Side-chain swaps in an antibody Fv modelled against a PVC group toxin

Target, a toxin from a PVC group bacterium: MNLVLSPAAISDLQAISQHTLQTWGEEQETRYLDAIWQTLEKVRTHPEAFRSRTDLHHGCRSVRSGRHVIFYITTGTSVEVIRILHAAMDFSSHLTPD

Starting Fv: VH: QVQLVQSGAEVKKPGSSVKVSCKASGGSISELLISWVRQAPGQGLEWMGWIFSKFGLLNYAQKFQGRVIITADESSNTAYMELNSLKSEDTAVYYCAKYPITIGSDGFIEFSFIIDIWGQGTMVTVSS VL: DIVLTQTPLSLPVSLGDQASISCRSSQSASDSSGGRTLHWYLQKPGQSPKLLIYKVSNRASGVPDRFSGSGSGTDFTLKISRVEAEDLGVYFCSQTNSLPRSTFGAGTKLELK

A model of the two together, with the target as the first chain:
């Protein structure tokens, strides 16, 4: 399937990159972001393999990468990433219905 | 329609650095997902990293972490790859390449995982 | 993590021969939703690589139908039904394990006997 990132998910990646770089340095930032991208590849290739989260958003699924959770839906031939949120966050308040 | 034109061949000494340029035409460098791949003589292709400069996103292959710097300059429409602390095994042709992406009017970005356009390559020779 | 093993590394042919190139992956390249990650590139002498086959079996634009790709799981094959002079060069298989990261095989040189 094609991988599609929402504007919010792009902003989430930018914030994760900046925070990880400032807190842990370049080497850890590279490893951490690489793990997120590897998880996104798994989502793209096997979108049905991960936990359903329709309790949070219609058709939503989630998968964990490190301290973050990736939230996505499937739209025809595409996997659409909605958000990439820190595991400590209140997911319902950050996954507002369209 | 996008074309990638790279800087000319370079000969370097061990321990020095090289900075290879990759100028885009037919599109803005900031709208491109630019990957760097090298090929040692008679060897296969080795991915080094990518940049998506519109959003400040980078990824480096772990092997090159700490030695490679990938940047882009929108004013010159050019991406750069700098490799530091050169060794003889860094002798290779260095390619810039792009992955297709589509940016929708709503800001959603669709990624393809297939390199579709390659630069012509830049030979970097590391010898004493 | 992904290792791609191409065989043979050199394939001498005569023009008009059928040619077959194998690529074996250390990890599965297929998925349950059809998003295959195994591709083929051709690098002609003195040129950069160019996309030949994407997603196992799809020919890139302008690629003749004498080229075909097949395979699943960890075993993949590129076939050329009748080799022409323009087909000579080095063939690489490629598999992604993260976007836009790619793993490449060592290459198979298709050359005249």
């Amino acid at each position: 399937m094609n991988l599609v990132l929402s504007p919010a998910a792009i902003s989430d990646l930018q914030a994760i990159s900046q925070h990880t770089l400032q807190t842990w340095g370049e080497e850890q930032e590279t490893r951490y972001l690489d793990a997120i991208w590897q998880t996104l590849e798994k989502v793209r290739t096997h979108p049905e393999a991960f936990r359903s989260r329709t309790d949070l958003h219609h058709g939503c699924r989630s998968v964990r990468s490190g301290r973050h959770v990736i939230f996505y839906i499937t739209t025809g031939t595409s996997v659409e990433v909605i958000r990439i949120l820190h595991a400590a966050m209140d997911f319902s308040s950050h996954l507002t219905p369209d | 329609q996008v074309q990638l034109v790279q800087s000319g061949a370079e000969v370097k000494k061990p321990g020095s650095s090289v900075k290879v340029s990759c100028k885009a035409s037919g599109g803005s460098i900031s709208e491109l997902l630019i990957s760097w791949v090298r090929q040692a003589p008679g060897q296969g292709l080795e991915w080094m990293g990518w940049i998506f400069s519109k959003f400040g996103l980078l990824n480096y292959a772990q092997k090159f972490q700490g030695r490679v710097i990938i940047t882009a300059d929108e004013s010159s429409n050019t991406a750069y790859m700098e490799l530091n602390s050169l060794k003889s095994e860094d002798t290779a042709v260095y390619y810039c390449a792009k992955y297709p992406i589509t940016i929708g009017s709503d800001g959603f970005i669709e990624f393809s995982f297939i390199i579709d356009i390659w630069g012509q390559g830049t030979m970097v020779t590391v010898s004493s | 993590d992904i290792v791609l093993t191409q065989t043979p590394l050199s394939l001498p042919v005569s023009l008009g021969d059928q040619a077959s190139i194998s690529c074996r992956s250390s990890q599965s390249a297929s998925d349950s939703s059809g998003g295959r990650t195994l591709h083929w590139y051709l690098q002609k002498p003195g040129q950069s690589p160019k996309l030949l086959i994407y997603k196992v079996s799809n020919r890139a634009s302008g690629v003749p139908d004498r080229f075909s790709g097949s395979g699943s799981g960890t075993d993949f094959t590129l076939k050329i039904s009748r080799v022409e002079a323009e087909d000579l060069g080095v063939y690489f298989c490629s598999q992604t394990n993260s976007l836009p990261r790619s793993t490449f095989g060592a290459g198979t040189k298709l050359e005249l006997k």

The site spanned the target's N2–L5 strand and the helices bearing I10 and W37. VH CDR-H3 paired with the strand through backbone hydrogen bonds, CDR-H2 lay against both helices, and VL reached from target D34 to E48. Numbering is sequential along each chain, and binder residues are marked VH or VL. All structures and changes in binding were computed, with none measured in the laboratory.

The first variant was VH D106L+I109L. VH D106 grazed target P7, while VH I109 paired its backbone with target L5 and packed against I10. It scored far below the starting design, and no reliable pose emerged. Losing a β-branched, strand-favoring residue seems an incomplete explanation when the loop also lost a charge, and neither swap was tested alone.

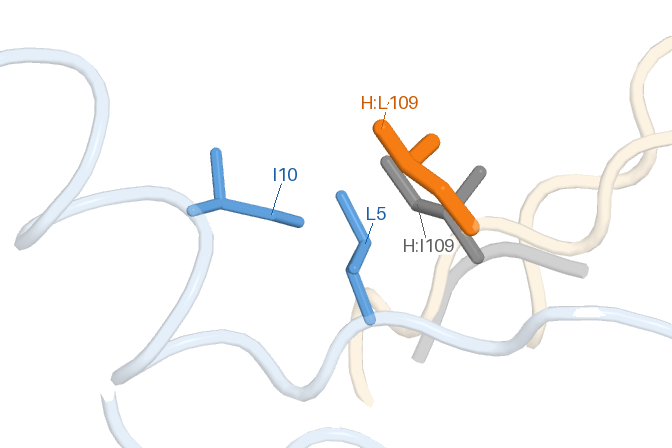
VH I109L near target L5 and I10, with the old side chain in gray, the new in orange and target residues in blue. Here and below, any dashes link polar atoms that lie close in one sampled model; the discussion ignores those that don't recur across predictions.

In VH G107L+F108E, the glycine had brushed target L5 and P7, and the phenylalanine had covered V4, S6, P7 and E80. The pair was expected to reduce affinity sharply, and the complex could not be modelled with confidence. Leucine may have restricted the loop, while glutamate would put a negative charge near target E80.

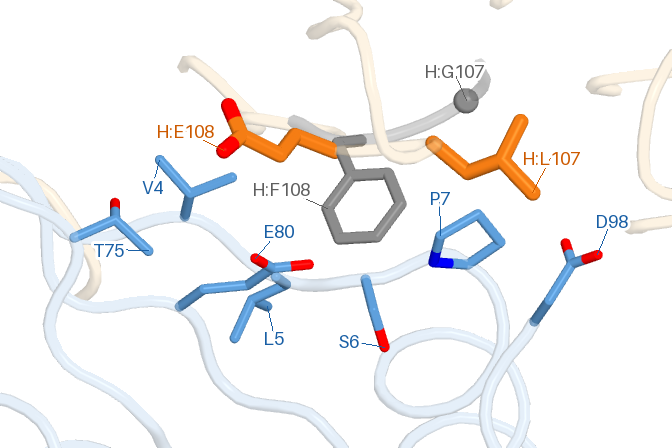
VH G107L+F108E with target V4, L5, S6, P7 and E80.

VH F108V changed only the ring lying over target V4, S6, P7 and E80. This variant fell far below the starting design and had no dependable pose. Valine is also hydrophobic but probably too short to span the patch.

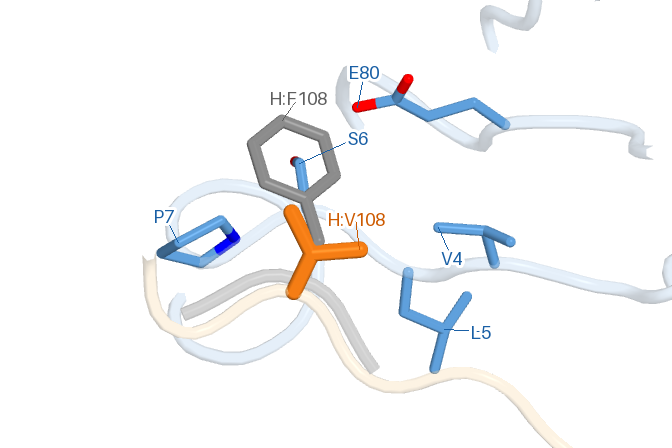
VH F108V with target V4, L5, S6, P7 and E80.

VH F55Y+F111E altered two aromatic contacts. VH F55 rested on target I10 and Q14, with a backbone hydrogen bond to Q14, and VH F111 paired with the backbone of target L3 and packed against L5. Predicted affinity dropped steeply, leaving the pose uncertain. Burying a carboxylate beside leucines would be costly, though this pair alone could not assign the loss.

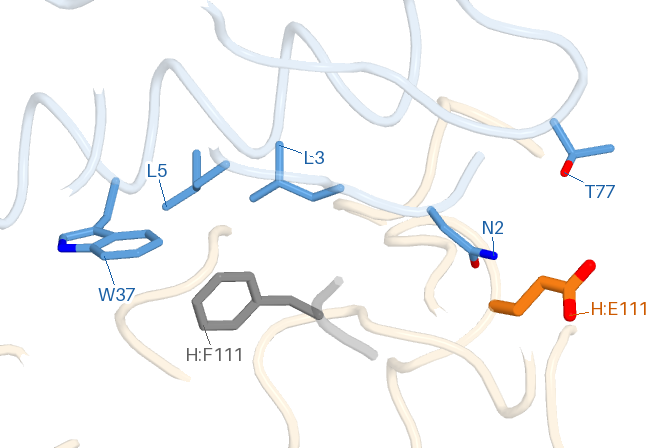
VH F111E, overlaid on the earlier pose, with target N2, L3, L5 and W37.

VH E110W+VL G35Q replaced a glutamate that hydrogen-bonded to target N2 and lay against V4, and a glycine at the edge of target M1. It scored far below the starting design, with no trustworthy placement. The lost polar contact, the indole's bulk or a stiffer CDR-L1 could each have contributed.

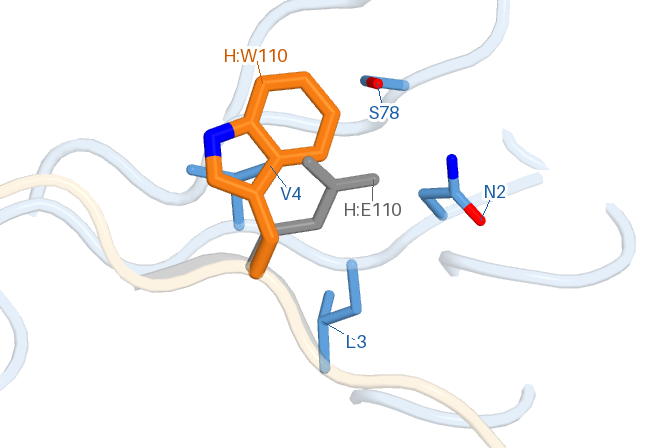
VH E110W with target N2, L3, V4 and S78.

VH W50Y+I109V+E110Y changed the residues contacting target W37, L5 and I10, and N2 and V4, respectively. A large reduction in affinity was predicted. The pose shifted, and VH Q65 no longer packed against target T30. VH Y50 hydrogen-bonded to target W37 and VH V109 kept the isoleucine's contacts, but VH Y110 retained only V4. Losing the indole packing or the bond to target N2 may have mattered.

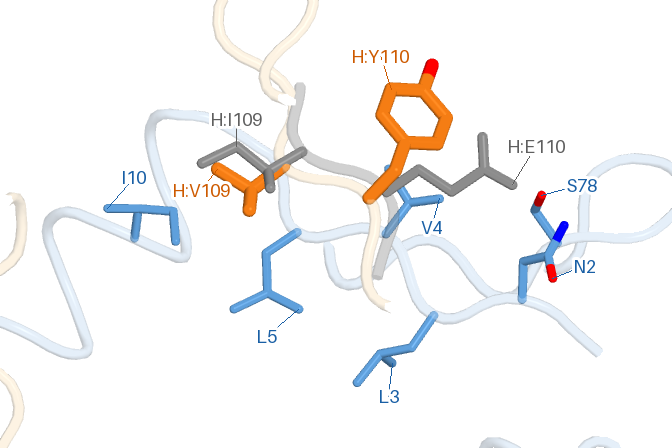
VH I109V+E110Y with target N2, L3, V4, L5 and I10.

VH F108Y added a hydroxyl to the ring covering target V4, S6, P7 and E80. The swap was expected to enhance affinity, and this variant became the working design. Tyrosine preserved the packing and hydrogen-bonded to target E80, plausibly suiting a largely nonpolar patch with an acidic rim.

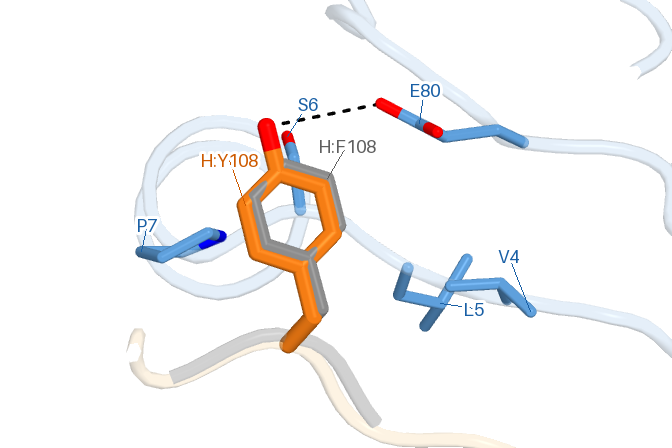
VH F108Y with target V4, L5, S6, P7 and E80.

VH W50N replaced the indole that lay against target W37. It scored far below the working design and could not be placed reliably. A small polar amide presumably could not supply the broad aromatic contact.

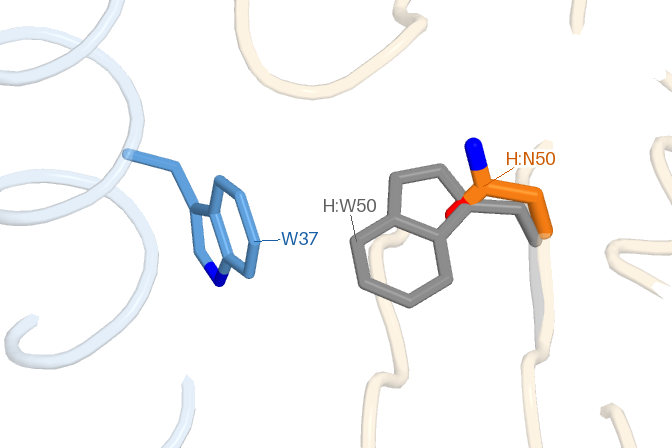
VH W50N, overlaid on the earlier pose, with target W37.

VH F55Y+I109V revisited the ring against target I10 and Q14 and the strand residue contacting L5 and I10. The variant scored above the working design, and both swaps were carried forward. Each position kept its contacts, and VL L99 gained one with target L40, which did little to explain the improvement or divide the credit. The result did suggest that the earlier losses involving these swaps arose from their companions.

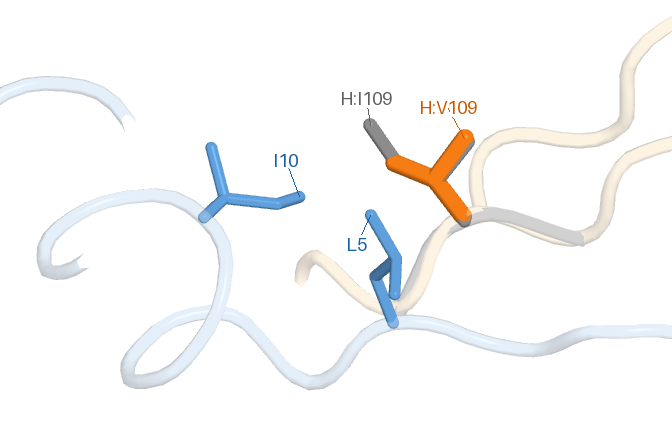
VH I109V with target L5 and I10.

VH F111A removed the ring beside target L5, at the position whose backbone paired with L3. Affinity was predicted to fall. In a different pose, alanine kept the backbone bond and touched target L3, L5 and W37. The Fv may have rearranged around the vacated space, with a methyl group a poor substitute for the ring.

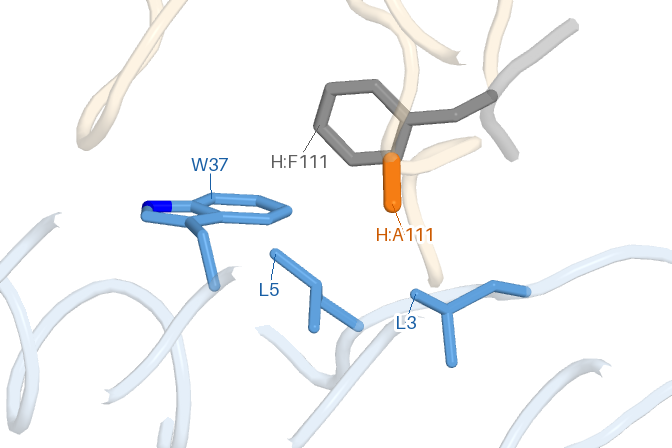
VH F111A with target L3, L5 and W37.

Next came VH Y108F+VL N97S+L99S. VH Y108 covered target V4, S6, P7 and E80, VL N97 skimmed E41, and VL L99 packed against L3, W37 and L40. The variant scored about level with the working design and was not adopted. VH F108 kept the packing, VL S97 stayed marginal, VL S99 met target E41, and VH F111 gained contact with W37. The leucine appeared dispensable, although opposing effects could have cancelled.

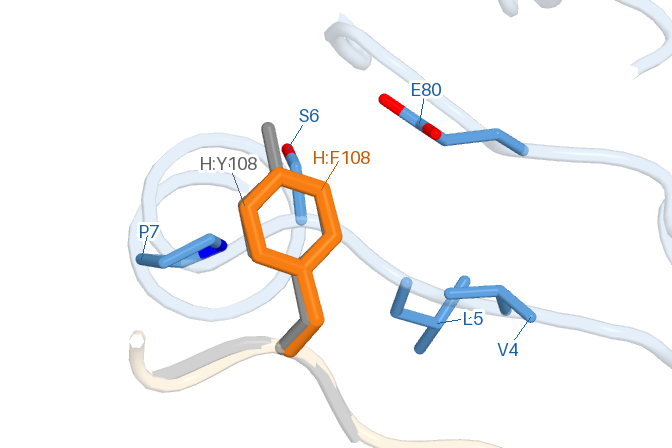
VH Y108F with target V4, L5, S6, P7 and E80.

VL T37D changed a CDR-L1 threonine that only just reached target R44. It was expected to enhance affinity and joined the working design. The aspartate formed a salt bridge with target R44, which apparently outweighed repulsion from nearby E41.

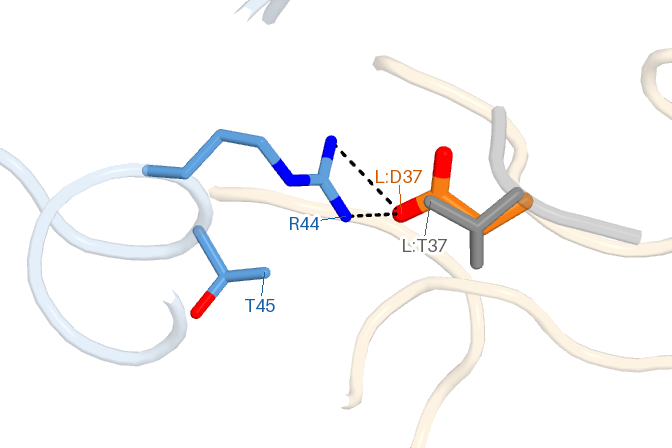
VL T37D with target R44 and T45.

VH F111Q returned to the phenylalanine contacting target L3 and L5. It scored far below the working design, and no convincing pose was found. Together with the glutamate and alanine variants, this suggested a need for nonpolar bulk, with polar groups especially ill suited.

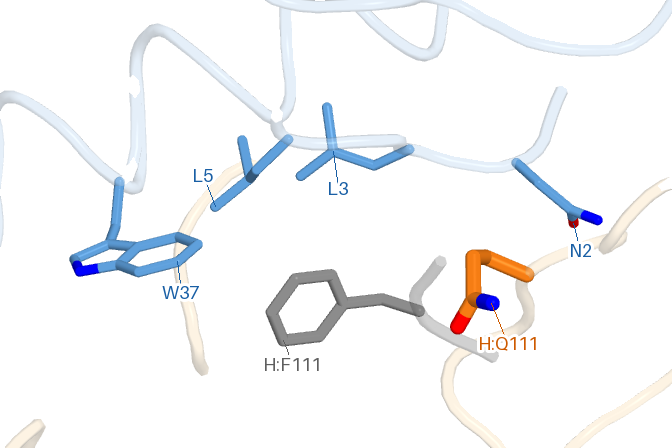
VH F111Q, overlaid on the earlier pose, with target N2, L3, L5 and W37.

VH W50F+Y108D+VL N97D altered the indole against target W37, the ring over V4, S6, P7 and E80, and the amide near E41. The combination was expected to reduce affinity. VH F50 still packed against target W37 and VL D97 remained peripheral, but VH D108 kept only V4 and sat near the like-charged E80. VH Y55 lost its packing on target Q14 and VL R101 its salt bridge with D34, while VH L57 and VL T96 gained packing on W37 and E41. The acid at VH 108 was a plausible cause, though not isolated.

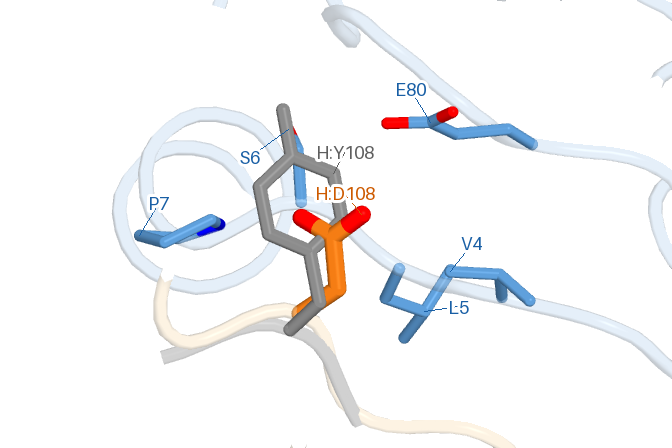
VH Y108D with target V4, L5, S6, P7 and E80.

In VH G104R+VL N97R+L99S, the glycine had made no stable contact, the asparagine had skimmed target E41, and the leucine had by then settled against L3 and E41. The variant scored above the working design and replaced it. VH R104 packed against target V4, VL R97 hydrogen-bonded to H46, and VL S99 stayed against E41. VH F111 gained target W37, while VH F113 lost R44. The arginines' reach may have helped, but no single swap could be credited.

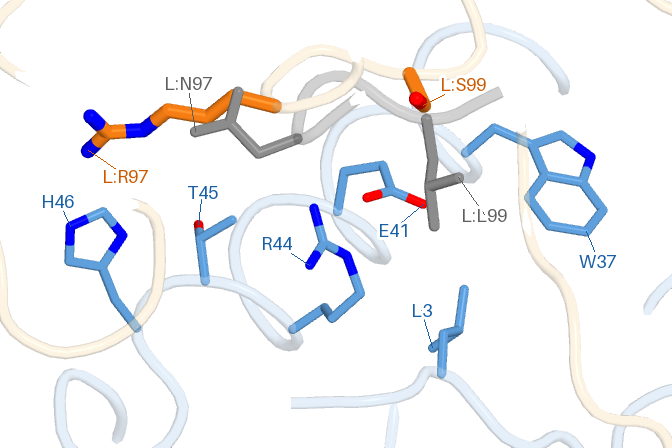
VL N97R+L99S with target L3, W37, E41, R44, T45 and H46.

VL D31R+S32A changed residues then in only light contact with target T45 and E48, respectively. It scored below the working design. VL R31 found no steady partner, and VL A32 made a backbone hydrogen bond to target H46. These contacts did not clearly account for the decline.

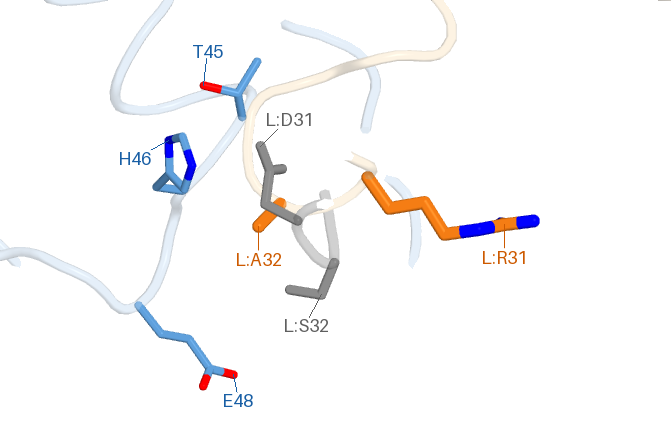
VL D31R+S32A with target T45, H46 and E48.

The best design carried VH F55Y+G104R+F108Y+I109V and VL T37D+N97R+L99S. It had a confidently modelled interface and scored far above the start.

Final Fv: VH: QVQLVQSGAEVKKPGSSVKVSCKASGGSISELLISWVRQAPGQGLEWMGWIFSKYGLLNYAQKFQGRVIITADESSNTAYMELNSLKSEDTAVYYCAKYPITIRSDGYVEFSFIIDIWGQGTMVTVSS VL: DIVLTQTPLSLPVSLGDQASISCRSSQSASDSSGGRDLHWYLQKPGQSPKLLIYKVSNRASGVPDRFSGSGSGTDFTLKISRVEAEDLGVYFCSQTRSSPRSTFGAGTKLELK

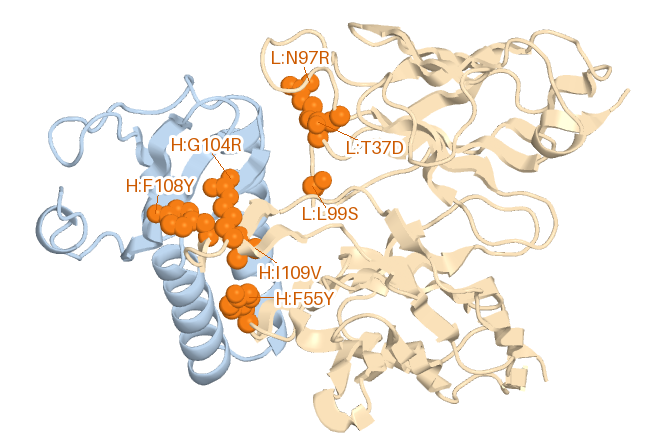
The final complex, with the target in pale blue, the binder in pale orange and side chains that differ from the start as orange spheres.

The predictions favored a CDR-H3 paired with target L3 and L5 and supported by aromatic side chains. VH 108 called for a ring over target V4, S6 and P7, with tyrosine preferred in the single swap, although its bond to E80 did not persist in the final model. VH 111 favored phenylalanine against target L5 and W37, and VH 50 tryptophan against W37. The best design also kept β-branched VH V109 and aromatic VH Y55 against target I10, and VH E110 bonded to N2.

On the VL side, the models favored polar partners: aspartate at VL 37 for target R44 and, with less direct evidence, arginines at VL 101 and VL 97 for D34 and H46. They argued against small or polar replacements at VH 50, 108 and 111 and, more tentatively, against acids near target E80 and aromatics at VH 110.